# Nanobody edits at the surface of a Crp/Fnr family regulator

The nanobody covered a patch near the N-terminus of its target, a Crp/Fnr family transcriptional regulator from Novosphingobium. There, exposed backbone and charged loop residues lay beside hydrophobic strand residues. All structures and outcomes are computed predictions, untested by experiment.

Target: MEKSISTLIRVDRHTTIFLTGSRATHWAVVTTGVVAECQISIDGDRRLTGFRLPGEAFGVEIERYSVTSEALTDCVISMFPTNVPAANSRLFAAMARQLNRVRNDHLLTTFRSVPERIAAFLVDLADRGMGECFRLPMARCDIADFLGTTEPTISRALAELERRGAIKRRPRGRIEIINRASLAQVTQGDASPLPLHREQEVSHA

Starting nanobody: EVQLVESGGGLVQTGDSLRLSCAASGSTSGINAMAWFRQAPGKQRELVARVFSSGSTLYADFAKVRFTISRDTAKQTVYLQMSSLRPEDTAVYYCAVSPRSRFYWGQGTQVTVSS

Here is the predicted structure of the unmutated complex.
């Protein structure tokens, strides 16, 4: 590889990768694992504001990191220096992808009810390359933090979605999306989730 | 809580070497990375180097050739070996650890490089 402008690092679960307010020296792409972006309130409370899955960029900043990023699992991460001129087109593409991801993270939290948020969250994961049958790649407590609810409420919402025939829980903790239309019905409050304005996914429902 | 104690700073001449050390104590079981930062007068604090519990290291561009970060996991101590020091390296050097979305900082150790 002639381009040696990146460094692969391995980080253990719970490692802080970038700290909000610190000078941005690198941006990153997840190779394996899951990274969370977090905000720390004035009172010191921590809230997850988004997840980054393999292939997704984070820490793409001009001056300072605007959020803290933390490994939720053991991760392998590709680190890119911010001030390398030869990487300008890559940086621009990473900025565009990050902007879109941050918008979708925000939209997922705007639904009024937890069942709507969970339904939108599952569709979002499917659309990010996980397909129609997958394990949740992060812990339920982290999903609850992100969606502003509790783990028991997540469990009840998943059970309700299964009772309605929208999903099916499979062995080894997998969730299968059975009927996207049923998930859309759950999310048919005043504000429906937007699946990123992409072409229609494969559907057999 | 984590306590961090830096040592090894001082006044040196251009071209000299210096080794900083930082020992972590207290509630250290969640430390997955240790780092050195520096802050020159009137400038923002900047990363010098990080070492992760995996053994991976990350360096700022100015540090890649002249500085080496290492750790002793048994002593929970991180080191910064600095060589070929320049007046531009004059700064307060801070040790940092980051267990779970929070950084703990040492009090800093002054490094002054004279012409």
């Amino acid at each position: 590889m002639e381009k040696s402008i990146s460094t692969l690092i391995r980080v253990d679960r719970h490692t802080t990768i970038f700290l909000t307010g610190s000078r941005a020296t690198h941006w990153a792409v997840v190779t394996t694992g899951v990274v969370a972006e977090c905000q720390i309130s004035i009172d010191g409370d921590r809230r997850l504001t988004g997840f980054r899955l393999p292939g997704e960029a984070f820490g793409v900043e001009i001056e300072r990191y605007s959020v803290t990023s933390e490994a939720l699992t053991d991760c392998v991460i590709s680190m890119f220096p911010t001030n390398v001129p030869a990487a300008n087109s890559r940086l621009f593409a990473a900025m565009a992808r990050q902007l879109n991801r941050v918008r979708n993270d925000h939209l997922l939290t705007t639904f009024r009810s937890v069942p709507e948020r969970i339904a939108a969250f599952l569709v979002d994961l499917a659309d990010r390359g996980m397909g129609e049958c997958f394990r949740l790649p992060m812990a339920r407590c982290d999903i609850a933090d992100f969606l502003g609810t509790t783990e028991p409420t997540i469990s009840r919402a998943l059970a309700e979605l299964e009772r309605r025939g929208a999903i099916k829980r499979r062995p080894r903790g997998r969730i299968e999306i059975i009927n996207r239309a049923s998930l859309a019905q759950v999310t048919q409050g005043d504000a429906s989730p937007l699946p990123l304005h992409r072409e229609q996914e494969v559907s057999h429902a | 809580e984590v306590q961090l104690v830096e040592s090894g700073g001082g006044l040196v001449q251009t071209g000299d070497s210096l080794r900083l050390s930082c020992a972590a104590s207290g509630s250290t079981s969640g430390i997955n990375a240790m780092a050195w930062f520096r802050q020159a007068p009137g400038k923002q604090r900047e990363l010098v180097a990080r070492v992760f519990s995996s053994g991976s290291t990350l360096y700022a561009d100015f540090a890649k050739v002249r500085f080496t970060i290492s750790r002793d996991t048994a002593k929970q101590t991180v080191y910064l070996q600095m060589s070929s020091l320049r007046p531009e390296d004059t700064a307060v050097y801070y040790c940092a650890v980051s267990p779970r979305s929070r950084f703990y900082w040492g009090q800093g150790t002054q490094v002054t490089v004279s012409s």

Numbering is sequential along each chain, not by an antibody scheme. Each step edited the baseline, the best design up to that point.

## 1. S54H

S54 in CDR2 lay against target R10 and hydrogen-bonded to its backbone. Following S54H, predicted binding was reduced. Histidine reached target D12 but lost the hydrogen bonds to R10, suggesting that serine fitted this backbone better.

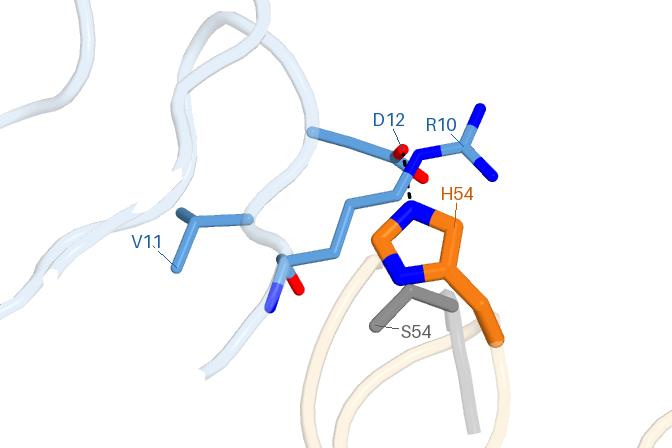
S54H near target R10, V11 and D12, with the old side chain gray, the new one orange and target residues blue. In every panel, a dashed line is a polar contact in that particular model; some don't hold up in repeat predictions, and the text doesn't count them.

## 2. N32T

N32 in CDR1 touched target T15 and hydrogen-bonded to the R13 backbone. N32T was predicted to be roughly affinity-neutral and was not kept. Threonine bonded to T15 instead, apparently an even trade.

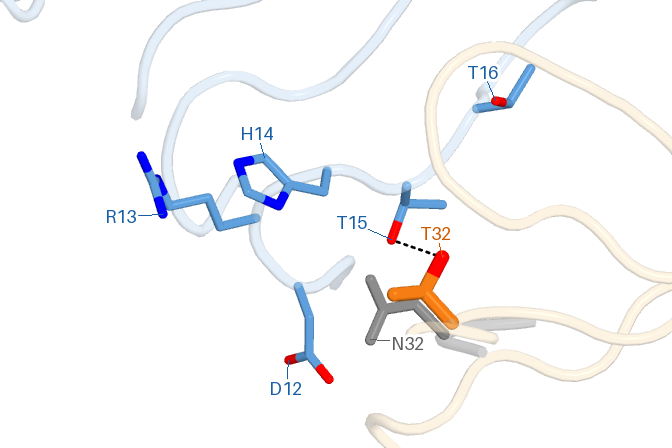
N32T beside target D12 through T16.

## 3. S56W

S56 in CDR2 touched target I9 and hydrogen-bonded to the R10 backbone. The predicted effect of S56W on binding was strongly negative. Tryptophan covered target I9, H26 and M79, but the hydrogen bond vanished, as did a salt bridge from binder R100 to target E70. Added hydrophobic contact apparently could not replace them.

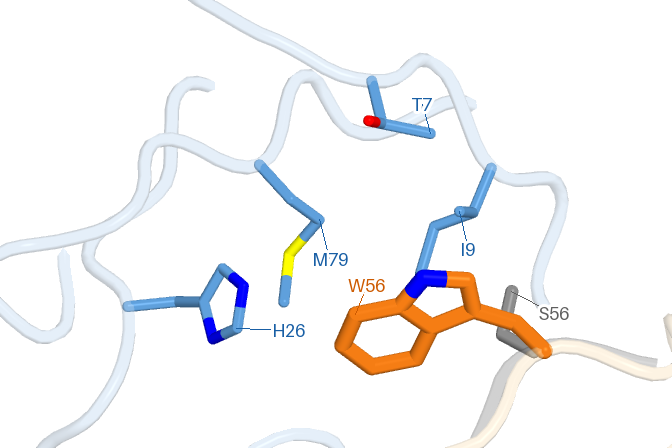
S56W near target I9, H26 and M79, with the old binder laid onto the new pose.

## 4. S98V

S98 in CDR3 only grazed target T16. The sequence containing S98V was predicted to bind much more loosely. Valine pressed against T16, while binder S101 lost hydrogen bonds to target T16 and E70. The branched, nonpolar side chain may have disturbed this polar network.

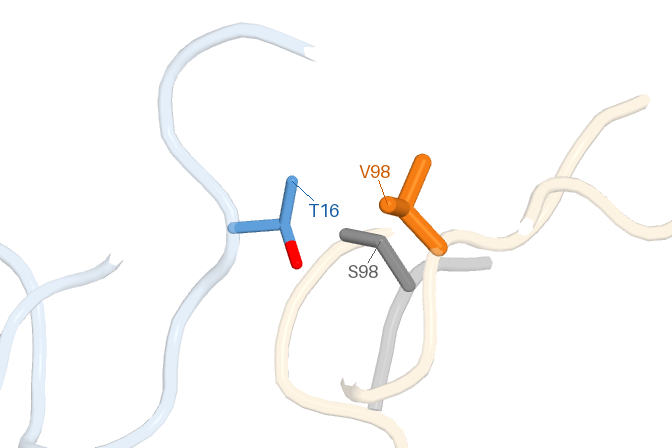
S98V beside target T16.

## 5. S54W+S56Y+Y59K+R100T

Binder S54 and S56 held the target R10 backbone, Y59 brushed target H26, and R100 met target H14 and E70. The binder bearing these edits fell far below the baseline in predicted binding and could not be placed reliably. Replacing both serines with aromatics plausibly contributed, although no edit was isolated.

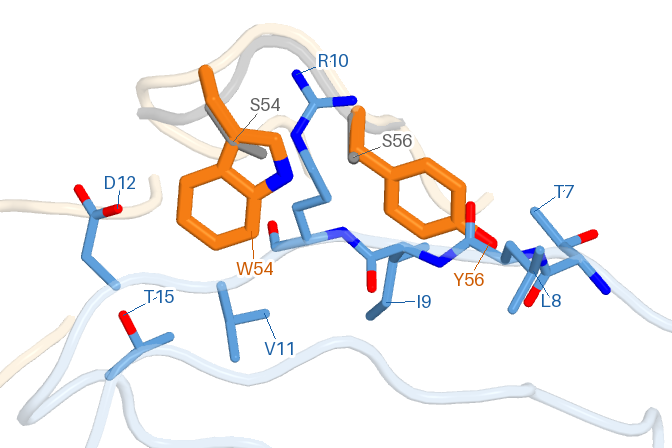
S54W+S56Y laid onto the baseline pose near target I9 through D12.

## 6. S56D

Binder S56 sat against target I9, bonded to the R10 backbone. Following S56D, predicted binding was enhanced, and this became the baseline. Aspartate preserved both contacts and added a salt bridge to R10. Unlike tryptophan, it was short, polar and complementary in charge, which probably explained the gain.

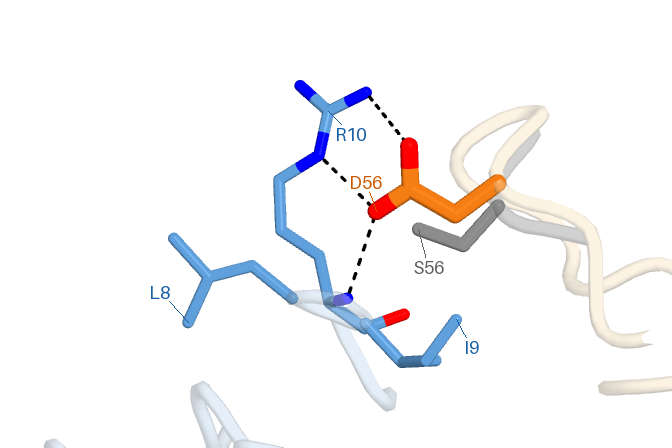
S56D beside target L8, I9 and R10.

## 7. F52S+Y59R+S98R+F103V

Binder F52 rested on target I9, V11 and T15, Y59 skimmed H26, S98 bonded to T16, and F103 covered T16 and L19. The set was predicted to be strongly affinity-reducing. The nanobody shifted pose, with its R98 and V103 meeting target I42. Losing the F52 ring may have helped dislodge it.

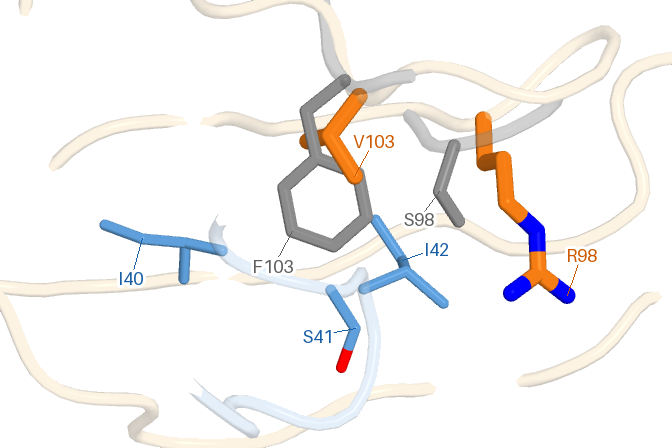
S98R+F103V near target I40, S41 and I42, with the old binder laid onto the new pose.

## 8. N32L+R50I+S54P+S101Y

Binder N32 contacted target D12, R13 and T15. Binder R50 bonded to the target backbone at T16 and I17, S54 to R10, and S101 to T16 and E70. The computed effect on binding was strongly negative, and the placement was uncertain. Removing so many hydrogen-bonding side chains together was a likely cause.

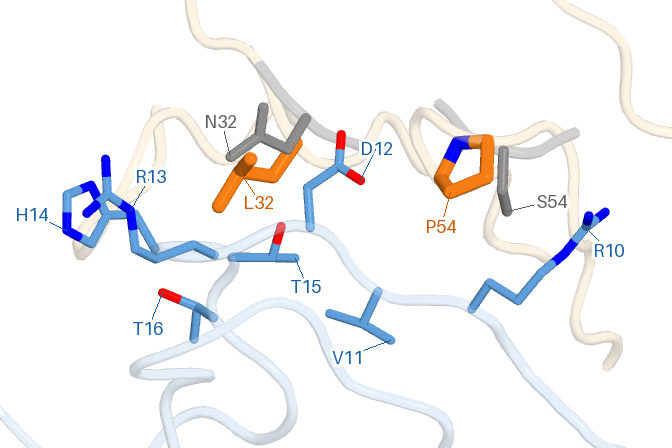
N32L+S54P laid onto the baseline pose along target R10 through T16.

## 9. T57I

T57 in CDR2 lay at the fringe of target T7 and I9. The sequence containing T57I was predicted to bind more tightly and became the baseline. Isoleucine remained peripheral, so its own contacts did not explain the gain. Elsewhere, binder L58 reached target I9, and binder R45 formed a backbone hydrogen bond with target R23.

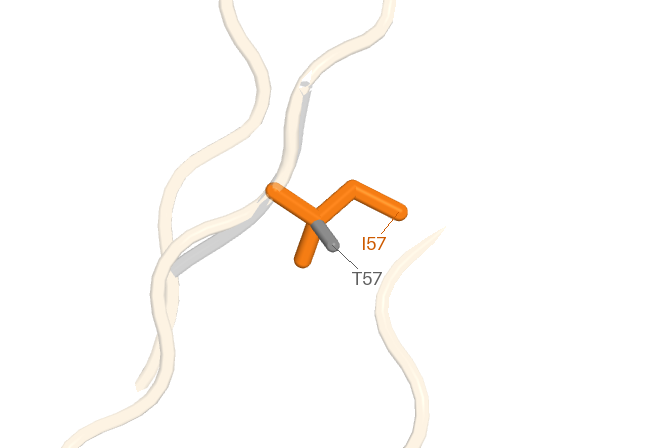
T57I, with no target residue close enough to be drawn.

## 10. N32E+R50L+L58F+R102L

Binder N32 met target D12 and T15, R50 bonded to T16 and I17, L58 covered I9, H26 and M79, and R102 bonded to T16 through its backbone. In the prediction, this binder greatly underperformed the baseline and had no dependable pose. Losing arginine's backbone bonds, or placing glutamate near target D12, could have contributed.

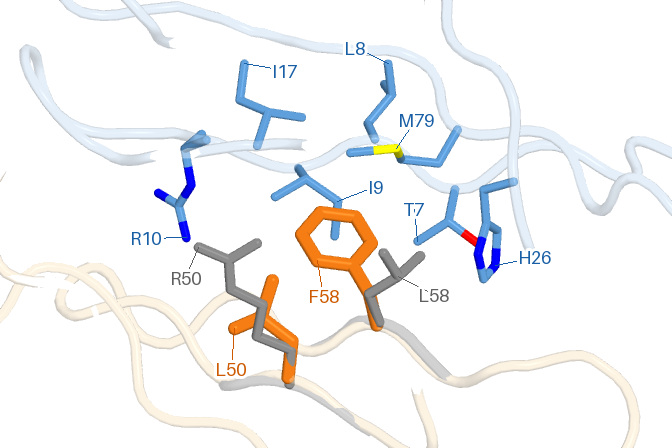
R50L+L58F laid onto the baseline pose near target I9, I17, H26 and M79.

## 11. F52E+S53N+D56P+P99R

Binder F52 covered target I9, V11 and T15, S53 bonded to D12, D56 paired with R10, and the P99 backbone bonded to T16. Following these edits, predicted binding was sharply reduced, leaving the pose unresolved. Putting a charge on a hydrophobic patch while removing a salt bridge was probably costly.

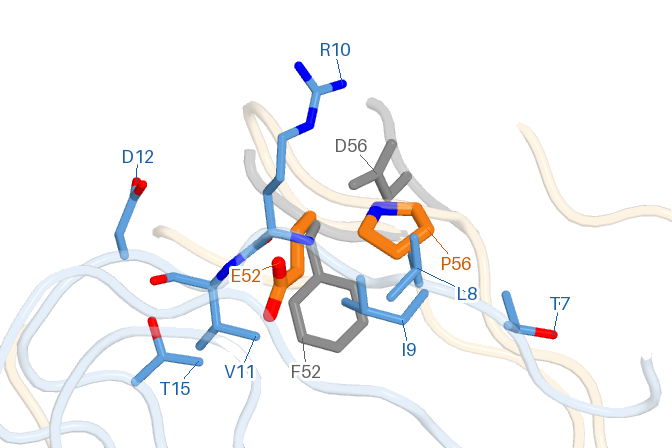
F52E+D56P laid onto the baseline pose near target I9, R10, V11 and T15.

## 12. F103V

F103 in CDR3 spanned target T16 and L19. F103V was predicted to be affinity-reducing. Valine reached only L19, and binder L58, Y59 and S101 each lost a contact. In this version of the loop, the smaller side chain seemed to support the interface less well.

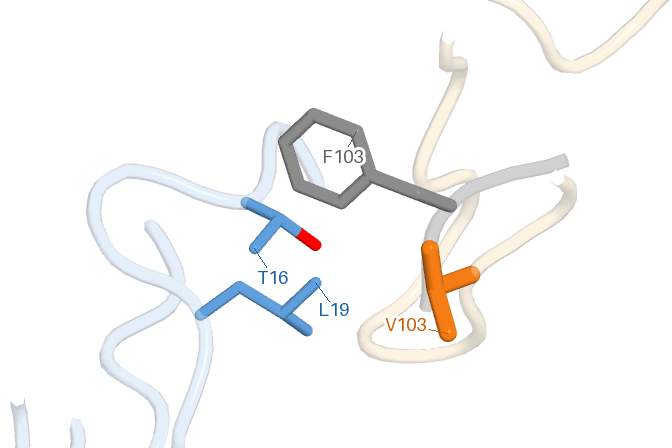
F103V beside target T16 and L19.

## 13. F52R+L58N+S98D+R100V

Binder F52 and L58 covered the hydrophobic patch around target I9, S98 grazed T15 and T16, and R100 touched H14 and formed salt bridges with E70 and D142. The modelled effect on binding was strongly negative. The nanobody moved, with its R52 and N58 engaging target D43 and its D98 touching I42. Making both hydrophobic residues polar may have released the original site.

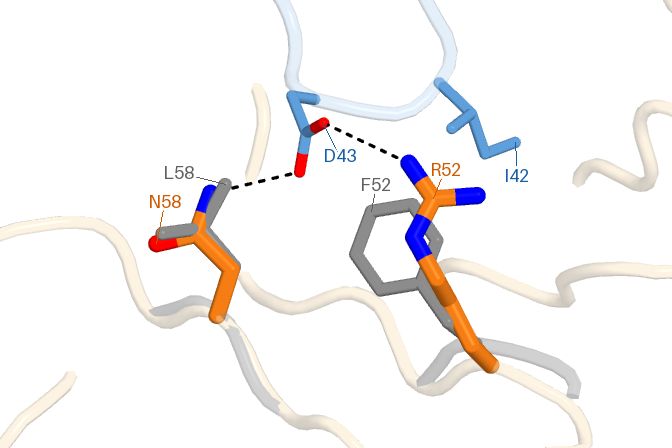
F52R+L58N near target I42 and D43, with the old binder laid onto the new pose.

## 14. N32L

Binder N32 touched target D12 and hydrogen-bonded to T15. The sequence containing N32L was predicted to bind far more loosely. Leucine lay against target H14 and T15 without that bond, and binder S54 and S101 also lost hydrogen bonds. Nothing appeared to compensate for these polar losses.

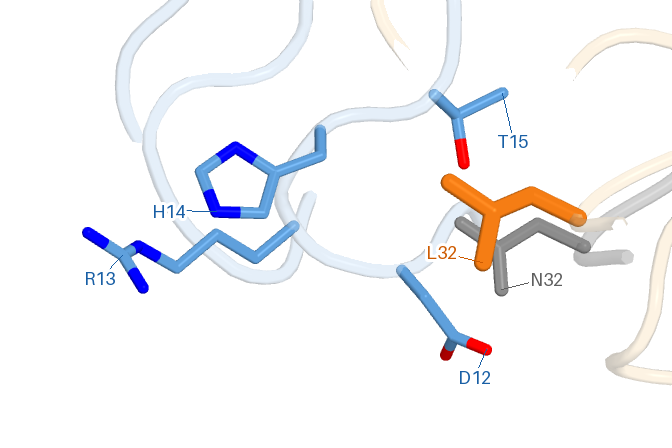
N32L beside target D12 through T15.

## 15. N32L+S98D+P99K+F103V

Binder N32 contacted target D12 and T15, S98 skimmed T15 and T16, the P99 backbone bonded to T16, and F103 covered T16 and L19. The binder bearing these edits outperformed the baseline in predicted binding and replaced it.

Binder D98 hydrogen-bonded to both the backbone and side chain of target T16, while binder S101 switched to the H14 backbone. Binder L32 touched target H14 and T15, V103 touched T16, and K99 had no persistent partner. N32L and F103V had each been unfavorable alone, so a rearranged CDR3 network may have accommodated them. The contributions of S98D and P99K were not separated.

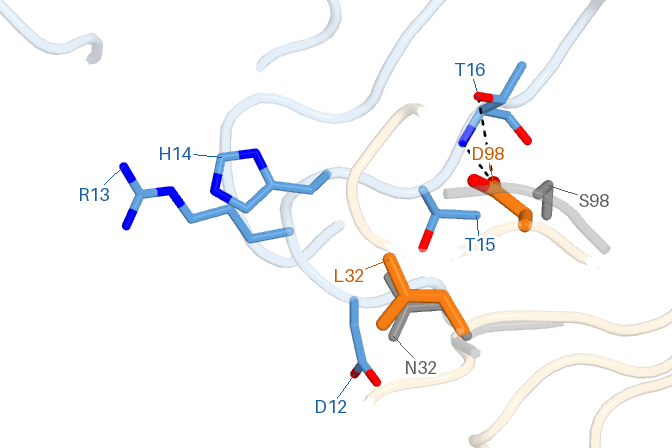
N32L+S98D beside target D12 through T16.

## 16. D56Y

Binder D56 touched target I9 and held R10 through a hydrogen bond and a salt bridge. Following D56Y, predicted binding was greatly reduced, and no trustworthy pose emerged. As with tryptophan, a bulky, uncharged ring seemed ill-suited to this position.

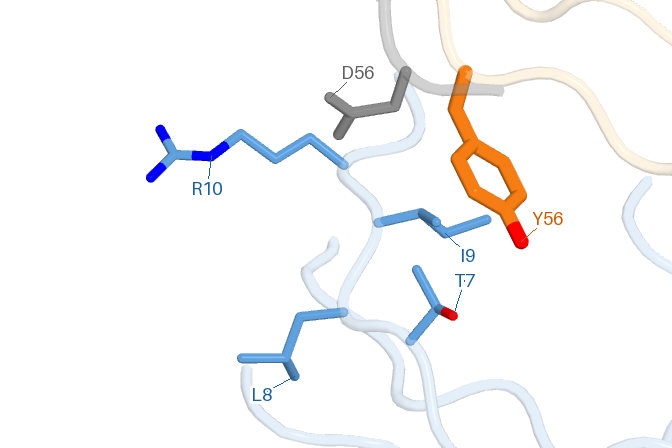
D56Y near target T7 through R10.

## 17. L32H+S54E+I57Y+D98Y

Binder L32 lay against target H14 and T15, S54 bonded to R10, I57 bordered T7 and I9, and D98 bonded to T16. The combination was predicted to be strongly affinity-reducing, with the binder's position uncertain. Bonds at both R10 and T16 may have been disrupted, but no single edit could be blamed.

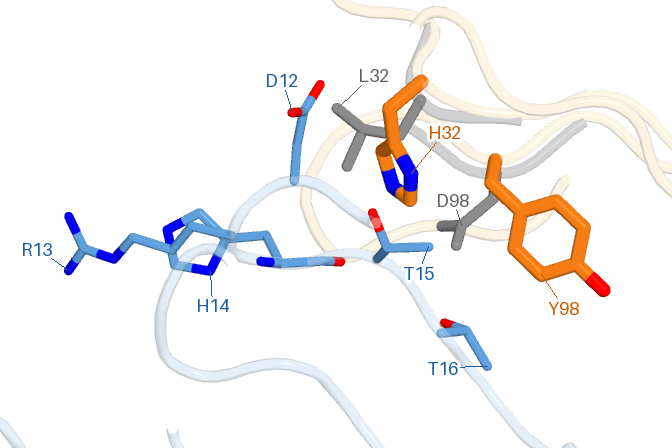
L32H+D98Y laid onto the baseline pose near target D12 through T16.

## 18. I57P

Binder I57 made only marginal contact with target T7 and I9. The predicted effect of I57P on binding was strongly negative, with no reliable placement. Proline lacks an amide hydrogen and restricts the backbone, so it may have distorted the segment carrying binder D56 and L58.

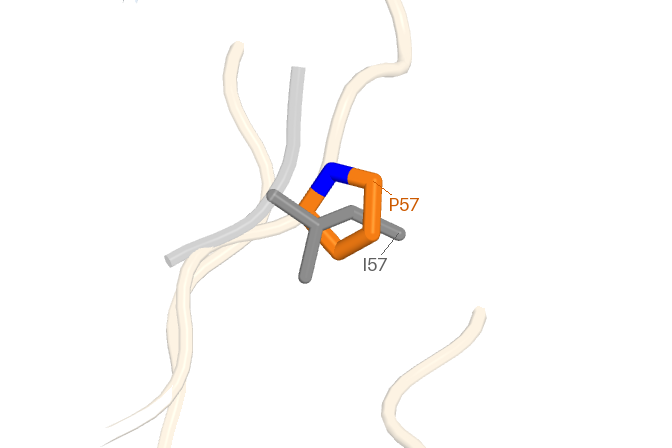
I57P laid onto the baseline pose, with no target residue close enough to be drawn.

## The resulting design

The best design came from step 15 and carried N32L+S56D+T57I+S98D+P99K+F103V. Its predicted binding was far better than that of the starting nanobody, and its interface was modelled with confidence.

Final nanobody: EVQLVESGGGLVQTGDSLRLSCAASGSTSGILAMAWFRQAPGKQRELVARVFSSGDILYADFAKVRFTISRDTAKQTVYLQMSSLRPEDTAVYYCAVDKRSRVYWGQGTQVTVSS

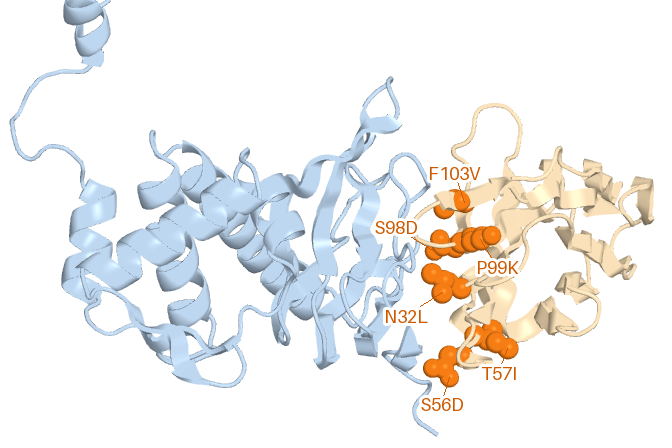
The whole complex, with the target pale blue, the binder pale orange and side chains that differ from the start as orange spheres.

## What the target wants from a binder

The predictions favored short, polar side chains around target R10: serine at binder position 54 for backbone hydrogen bonds, and aspartate at 56 for the added salt bridge. Binder S53 bonded to neighboring target D12. Hydrophobic F52 and L58 covered the patch around target I9, and isoleucine was preferred at binder position 57.

Along target H14 through I17, the favored design supplied hydrogen bonds from binder R50, D98 and S101, with S101 also reaching target E70. Framework residues 44 to 46 added contact at target R23. Binder L32 and V103 were favorable only as part of the set with D98 and K99.

The predictions disfavored histidine at binder position 54, aromatics at 56, proline at 57 and valine at 98. Every set that replaced F52 or R50 also fared poorly, although neither was edited alone.